The starting design is an 84-residue minibinder whose three helices lie against the strands and neighbouring loops of its target, the 2Fe-2S ferredoxin-type domain of bovine xanthine dehydrogenase/oxidase. All structures and outcomes here are computed rather than measured, so real binding may differ.

Target sequence: DELVFFVNGKKVVEKNADPETTLLAYLRRKLGLRGTKLGCGEGGCGACTVMLSKYDRLQDKIIHFSANACLAPICTLHHVAVTTVEGI

Starting binder sequence: SRKALERKKERFREFLDNTLEPLRYIYELHPSKRMKQIIKDYKKLRDRSKREIDGAKSLEEAERYILLMLRRWVEQSKRQAKNQ

In silico complex, binder last:
């Protein structure tokens, strides 16, 4: 079905998301975003670090964590907001 | 340059407004008093951040305000976990 996520506040809808597509490949190919530095925390040494923000249903709150875009398949990002400081 | 600074400010203002979209999307799926308060508190952070970015005099200063807003957003989300 539809995959819905957000990149720097902009809604993205993918109806036929390829399960092998990583967030990094998606950001570079579809959105033209390159290189990313996490601005809200320590992302380690990876050049592809982004902030993911998601709703935690059990705690009824928004949680934020860092992730490497090269390791994150977009199919795992349903309802997730992705923040790249470079893309702002 | 001055044009680059103004473009950065405008993109940040758009980001701030657009970030309500995922929050409202979640609220439609899971309406709750907590999510309503989170949205209300986010709007205050947005308005504060818009005022701060309007005063930025350089790209470096604008980036610092952007990072400050993101840090505040993370911290605010942690605090909004206070007992419900």
């Amino acid at each position: 079905d539809e995959l819905v996520f957000f990149v720097n506040g902009k809604k993205v809808v993918e109806k036929n998301a390829d399960p092998e597509t990583t967030l990094l490949a998606y950001l570079r190919r579809k959105l033209g975003l390159r290189g990313t530095k996490l601005g809200c925390g320590e992302g380690g040494c990876g050049a592809c670090t982004v902030m993911l923000s998601k709703y935690d249903r059990l705690q009824d709150k928004i949680i934020h964590f860092s992730a490497n875009a090269c390791l994150a398949p977009i199919c795992t990002l349903h309802h997730v907001a992705v923040t790249t400081v470079e893309g702002i | 340059s001055r044009k680059a600074l103004e473009r950065k400010k405008e993109r940040f203002r758009e980001f701030l407004d657009n970030t309500l979209e995922p929050l409202r999307y979640i609220y439609e799926l899971h309406p709750s008093k907590r999510m309503k308060q989170i949205i209300k508190d986010y709007k205050k952070l947005r308005d504060r951040s818009k005022r701060e970015i309007d005063g930025a005099k350089s790209l470096e200063e604008a980036e610092r305000y952007i990072l400050l807003m993101l840090r505040r957003w993370v911290e605010q989300s942690k605090r909004q976990a206070k007992n419900q």

The binder's first helix runs from target I88, past target F6, to target Y55 and H79. The following loop and second helix cover target Y55, D60 and I62, while the third helix rests on target H64, T83 and V85. Each step modifies the baseline, meaning the best design so far, and its replacements carry forward only if they improve on it.

Problem: How would you characterise the effect of F15->Q on binding?

Solution: Strongly unfavourable: predicted binding suffers badly. Binder F15, in the first helix, lies against target N8, T83 and I88, and with glutamine the binder cannot be placed reliably. A polar amide probably makes a poor substitute for the ring's nonpolar surface.

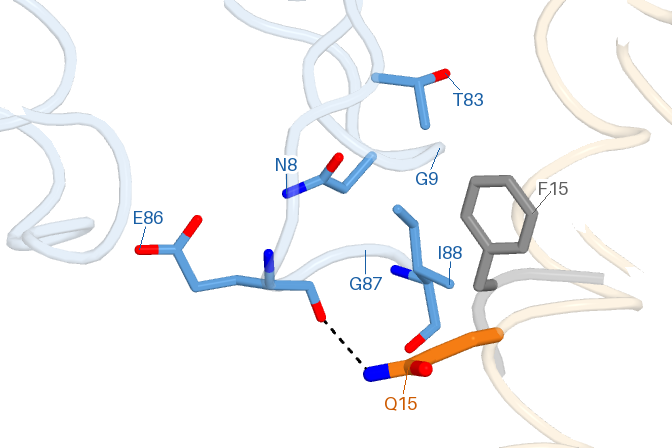
F15->Q beside target N8, T83 and I88, with the old side chain gray, the new one orange and target residues blue. Here and below, any dashes link polar atoms that lie close in one sampled model; the discussion ignores those that don't recur across predictions.

Problem: Does L70->W + V74->H weaken binding?

Solution: Yes, it is predicted to, severely. On the binder's third helix, L70 meets target T83 and V74 meets target H64. No dependable binding arrangement emerges with the replacements. The larger rings may crowd this face, though neither can be blamed alone.

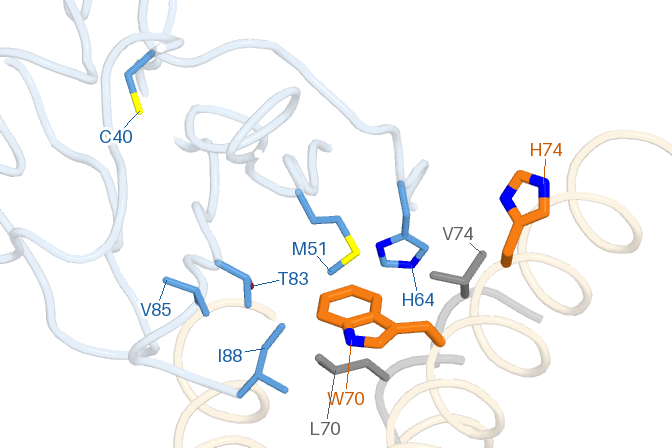
L70->W + V74->H with target M51, H64, T83 and V85.

Problem: What is the expected affinity change for the I26->Q variant?

Solution: A large decrease is expected. Binder I26, late in the first helix, leans on target Y55, and glutamine leaves the binder's position uncertain. This suggests that the tyrosine ring needs a hydrophobic partner here.

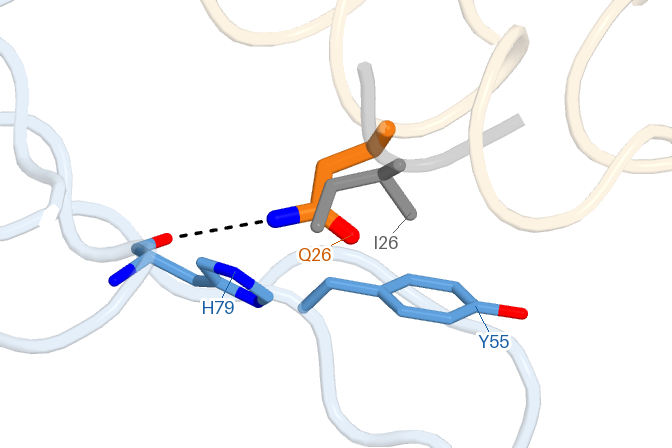
I26->Q near target Y55 and H79.

Problem: Would you expect W73->L to help this binder engage the target?

Solution: No, it is expected to hinder engagement greatly. Both side chains reach target H64 from the third helix, but binder S77 loses its hydrogen bond to that histidine. Contacts with target R57 and I88 are also lost, despite gains elsewhere. The broad indole may brace the interface in a way leucine cannot.

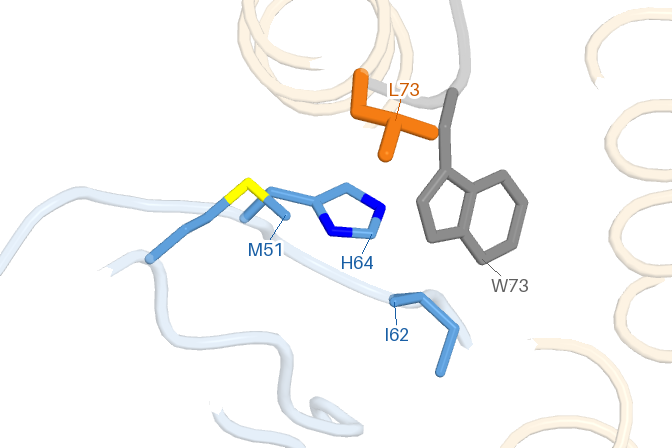
W73->L among target M51, I62 and H64.

Problem: How would you characterise the effect of I26->L on binding?

Solution: Unfavourable: modelled binding suffers. Leucine still touches target Y55, but binder L23 and M35 lose contact with target I62 as binder W73 gains it. Since both glutamine and leucine fall short, isoleucine's shape seems to matter along with its hydrophobicity.

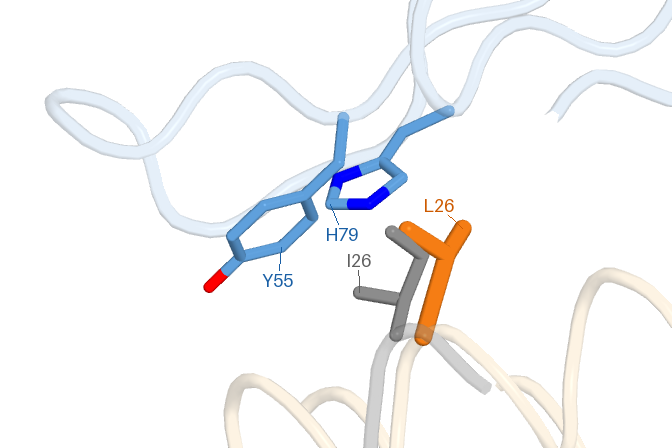
I26->L near target Y55 and H79.

Problem: Does H30->Y weaken binding?

Solution: No, it slightly strengthens predicted binding, and Y30 enters the baseline. In the loop after the binder's first helix, either ring rests on target Y55 and R57. Tyrosine may offer a little more surface, but the unchanged contacts do not explain the gain.

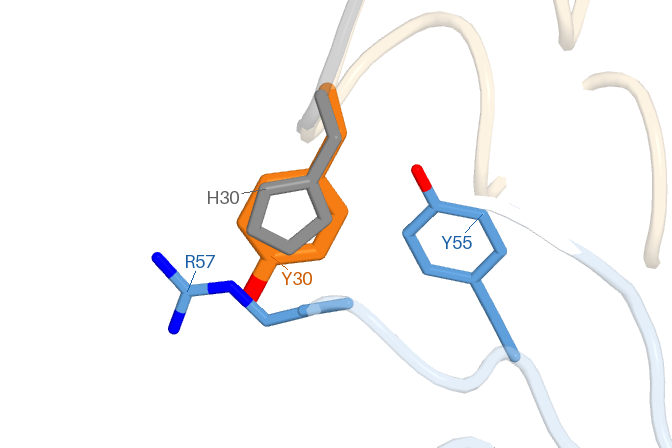
H30->Y beside target Y55 and R57.

Problem: What is the expected affinity change for the N18->S + I38->N variant?

Solution: A steep decrease is predicted. In the first helix, serine keeps asparagine's contact with target G9. In the second, binder I38 sits against target I62, whereas N38 only grazes target D60, K61 and I62. Losing that hydrophobic contact is a plausible cause, but other contacts shift too and neither replacement is tested alone.

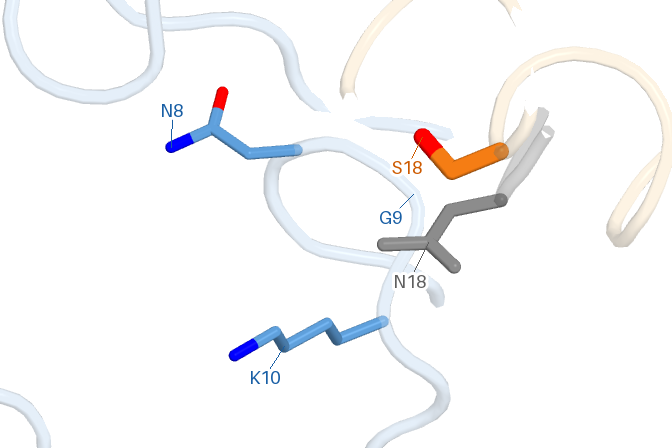
N18->S next to target N8, G9 and K10.

Problem: Would you expect L59->K to help this binder engage the target?

Solution: No, it is predicted to hinder engagement. Neither side chain at this third-helix position makes lasting contact with the target. Elsewhere, binder E14 gains a salt bridge to target K10, while binder L29 leaves target H79 and binder S77 loses its hydrogen bond to target H64. The effect looks indirect, perhaps acting through the binder's own fold.

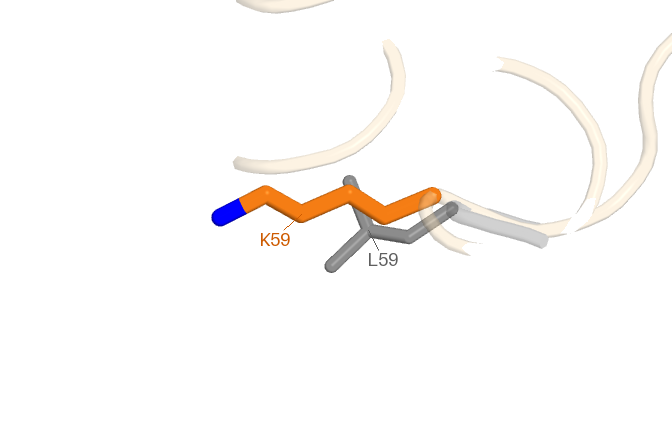
L59->K, with no target residue close enough to be drawn.

Problem: How would you characterise the effect of F15->L + R34->K on binding?

Solution: Favourable: predicted binding improves, and both replacements join the baseline. Binder L15 stays hydrophobic and keeps the contacts with target N8, T83 and I88. In the second helix, binder K34 still touches target D60 but lacks arginine's hydrogen bond to its backbone. These contacts do not account for the gain, and the credit cannot be divided.

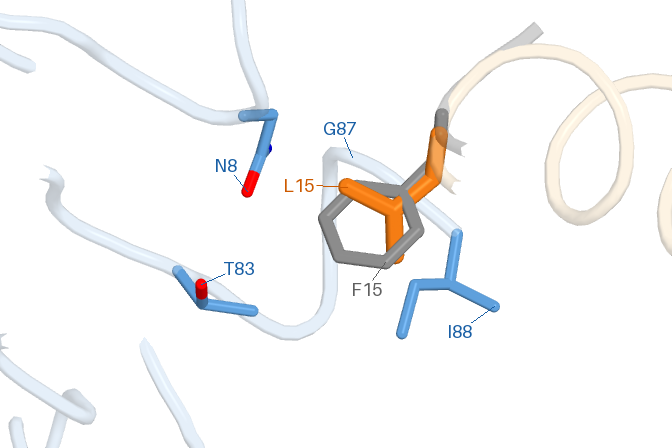
F15->L among target N8, T83, G87 and I88.

Problem: Does S77->D weaken binding?

Solution: Yes, it is predicted to. Binder S77, in the third helix, touches target I62 and hydrogen-bonds to target H64, while aspartate merely brushes that strand. Binder V74 also loses target H64, although binder Y42 picks it up. A small neutral hydroxyl may fit better than a carboxylate, which is costly to shield from water.

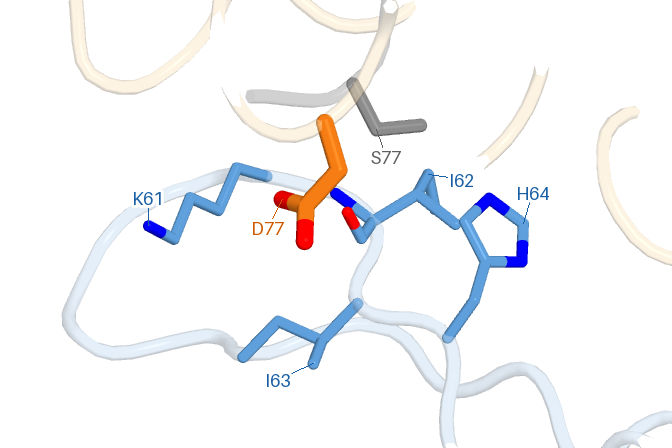
S77->D alongside target K61, I62, I63 and H64.

Problem: What is the expected affinity change for the L15->T variant?

Solution: A decrease is expected. Threonine gives up leucine's contacts with target N8, T83 and I88 and instead hydrogen-bonds to the backbone of target G87. Binder Y25 also loses its hydrogen bond to target H79. The new polar contact apparently does not repay the lost nonpolar bulk.

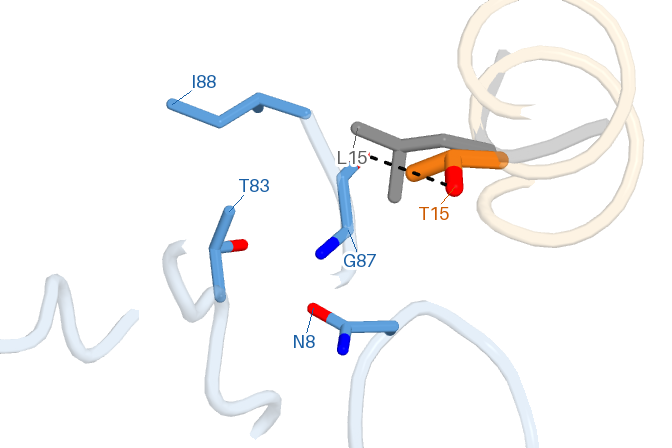
L15->T among target N8, T83, G87 and I88.

Problem: Would you expect S32->H + A81->E to help this binder engage the target?

Solution: No, it is expected to hinder engagement severely. In the baseline, binder S32 in the loop only skims target D60, and binder A81 in the third helix has no consistent partner. The variant finds no convincing placement. Added bulk or charge may be responsible, but such faint contacts leave the cause open.

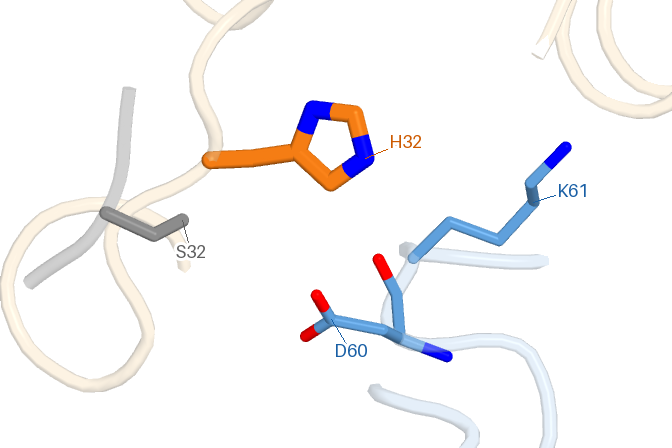
S32->H near target D60 and K61.

Problem: How would you characterise the effect of Y30->P on binding?

Solution: Very unfavourable: predicted binding falls sharply. Binder Y30 lies against target Y55 and R57, and with proline it is unclear where the binder sits. Proline removes the aromatic surface that histidine and tyrosine share, and its constrained backbone may distort the loop.

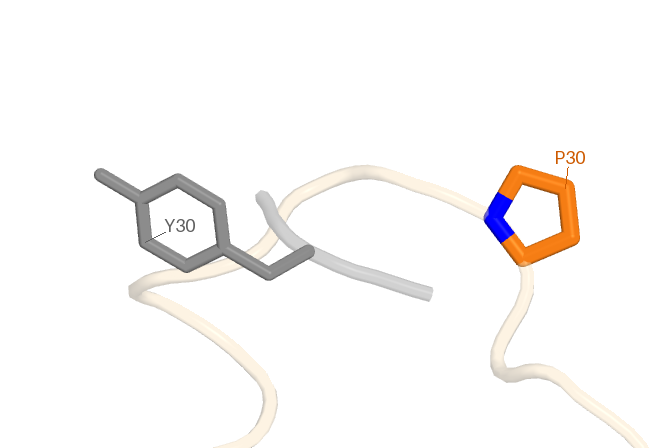
Y30->P, with the old binder laid onto the new pose and no target residue close enough to be drawn.

Problem: Does M35->R weaken binding?

Solution: Yes, modelled binding is far weaker. Binder M35 reaches target Y55 from the second helix, whereas arginine holds no steady partner. Binder Y25 also lets go of target V4 and H79, despite new contacts at target N8 and V85. A charged side chain probably disrupts the hydrophobic cluster around target Y55.

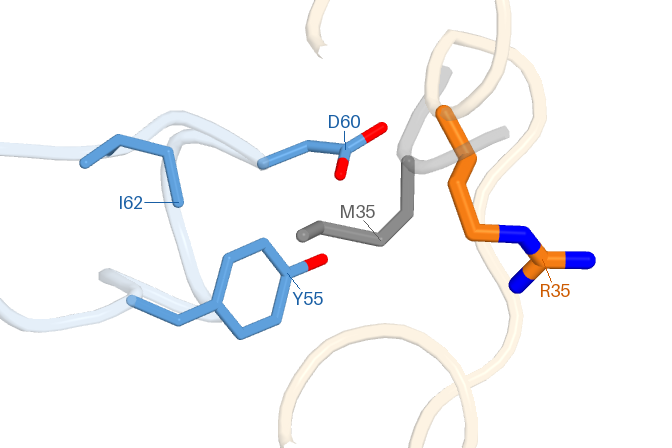
M35->R with target Y55, D60 and I62.

Problem: What is the expected affinity change for the Y25->L + I26->F variant?

Solution: A large decrease is predicted. Binder Y25, in the first helix, touches target V4, F6 and H79 and hydrogen-bonds to the last. Leucine loses target V4 and has no hydroxyl for that bond. Binder F26 keeps target Y55 and adds target I62. The missing tyrosine, the bulkier neighbour or both could be responsible.

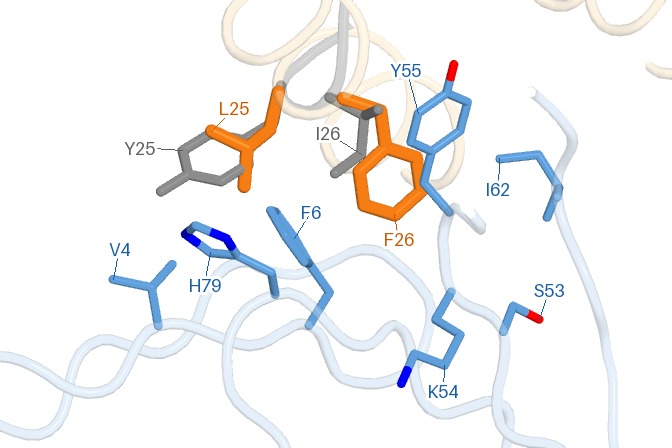
Y25->L + I26->F with target V4, F6, Y55, I62 and H79.

Problem: Would you expect L15->G + N18->Y to help this binder engage the target?

Solution: No, predicted engagement is much poorer. Binder L15 covers target N8, T83 and I88, and binder N18 meets target G9, but the variant has no trustworthy docked position. Glycine removes a hydrophobic side chain and may loosen the first helix, while tyrosine may crowd the target loop. Their effects cannot be separated.

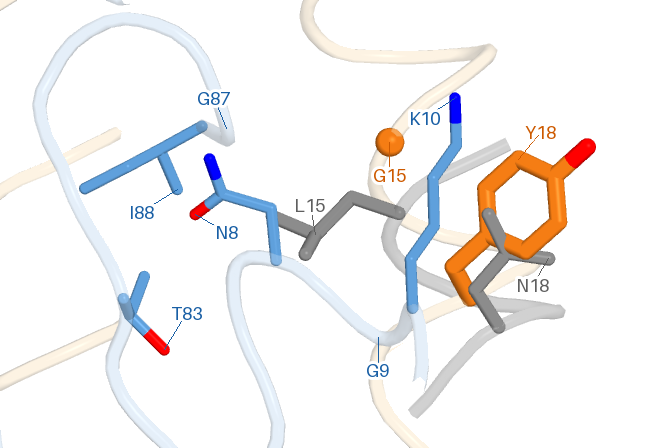
L15->G + N18->Y with target N8, G9, T83 and I88.

Problem: How would you characterise the effect of T19->W on binding?

Solution: Favourable: computed binding improves, and W19 joins the baseline. Binder T19, in the first helix, scarcely reaches target G9. Tryptophan extends to target S53 and A81 and hydrogen-bonds to target T83. Nearby contacts shift, with binder L70 gaining target T83 and binder L15 and I66 leaving target I88. The indole probably fills spare room over the strands while supplying a hydrogen-bond donor.

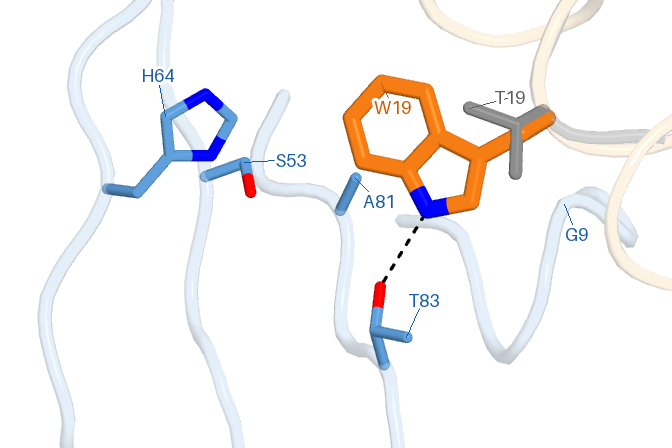
T19->W among target G9, S53, H64, A81 and T83.

Problem: Does Y30->H weaken binding?

Solution: No, predicted binding looks about the same, and the baseline keeps Y30. Restoring histidine preserves the loop's contacts with target Y55 and R57. Either ring appears to serve, so tyrosine's earlier slight advantage deserves little weight.

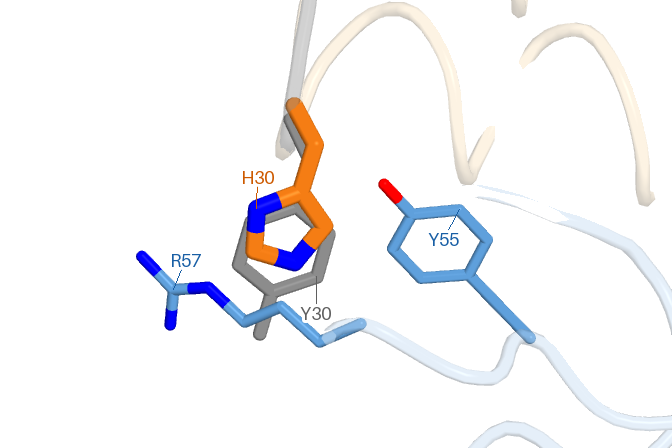
Y30->H beside target Y55 and R57.

Problem: What is the expected affinity change for the Q80->I variant?

Solution: A decrease is expected. Binder Q80, late in the third helix, hydrogen-bonds to the backbone of target I62. Isoleucine's side chain cannot do this and finds no lasting contact. Binder W19 also trades target S53 for target N8. The lost backbone bond is a likely contributor.

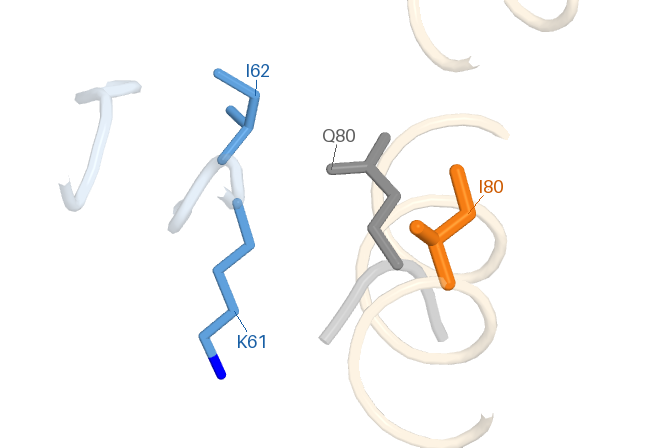
Q80->I near target K61 and I62.

The best design overall carries F15->L + T19->W + H30->Y + R34->K. It is predicted to bind far better than the starting design, and its interface is modelled with confidence.

Final binder sequence: SRKALERKKERFRELLDNWLEPLRYIYELYPSKKMKQIIKDYKKLRDRSKREIDGAKSLEEAERYILLMLRRWVEQSKRQAKNQ

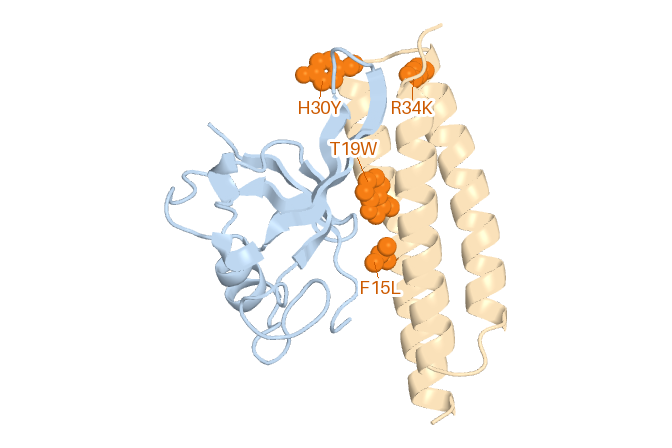
The whole final complex, with the target pale blue, the binder pale orange and the side chains that differ from the start as orange spheres.

Against this target, the predictions favour a first helix with a largely hydrophobic face. That means a sizeable nonpolar residue such as leucine at binder position 15, tryptophan at 19 to reach target S53, A81 and T83, and isoleucine at 26 against target Y55. Binder Y25 also looks worth keeping for its contacts with target V4, F6 and H79, although it is never replaced alone. Around target Y55, the predictions favour methionine at binder position 35 and either tyrosine or histidine at 30.

On the third helix, they favour the large ring of binder W73 against target H64, with neutral hydrogen-bonding side chains nearby: binder S77 for that same histidine and binder Q80 for the backbone of target I62. They argue against polar residues at binder positions 15 and 26, proline at 30, arginine at 35, lysine at 59, aspartate at 77 and isoleucine at 80, and against enlarging 70 and 74 together. Hydrophobicity alone appears insufficient, since leucine at either 26 or 73 keeps the local contact yet lowers predicted binding.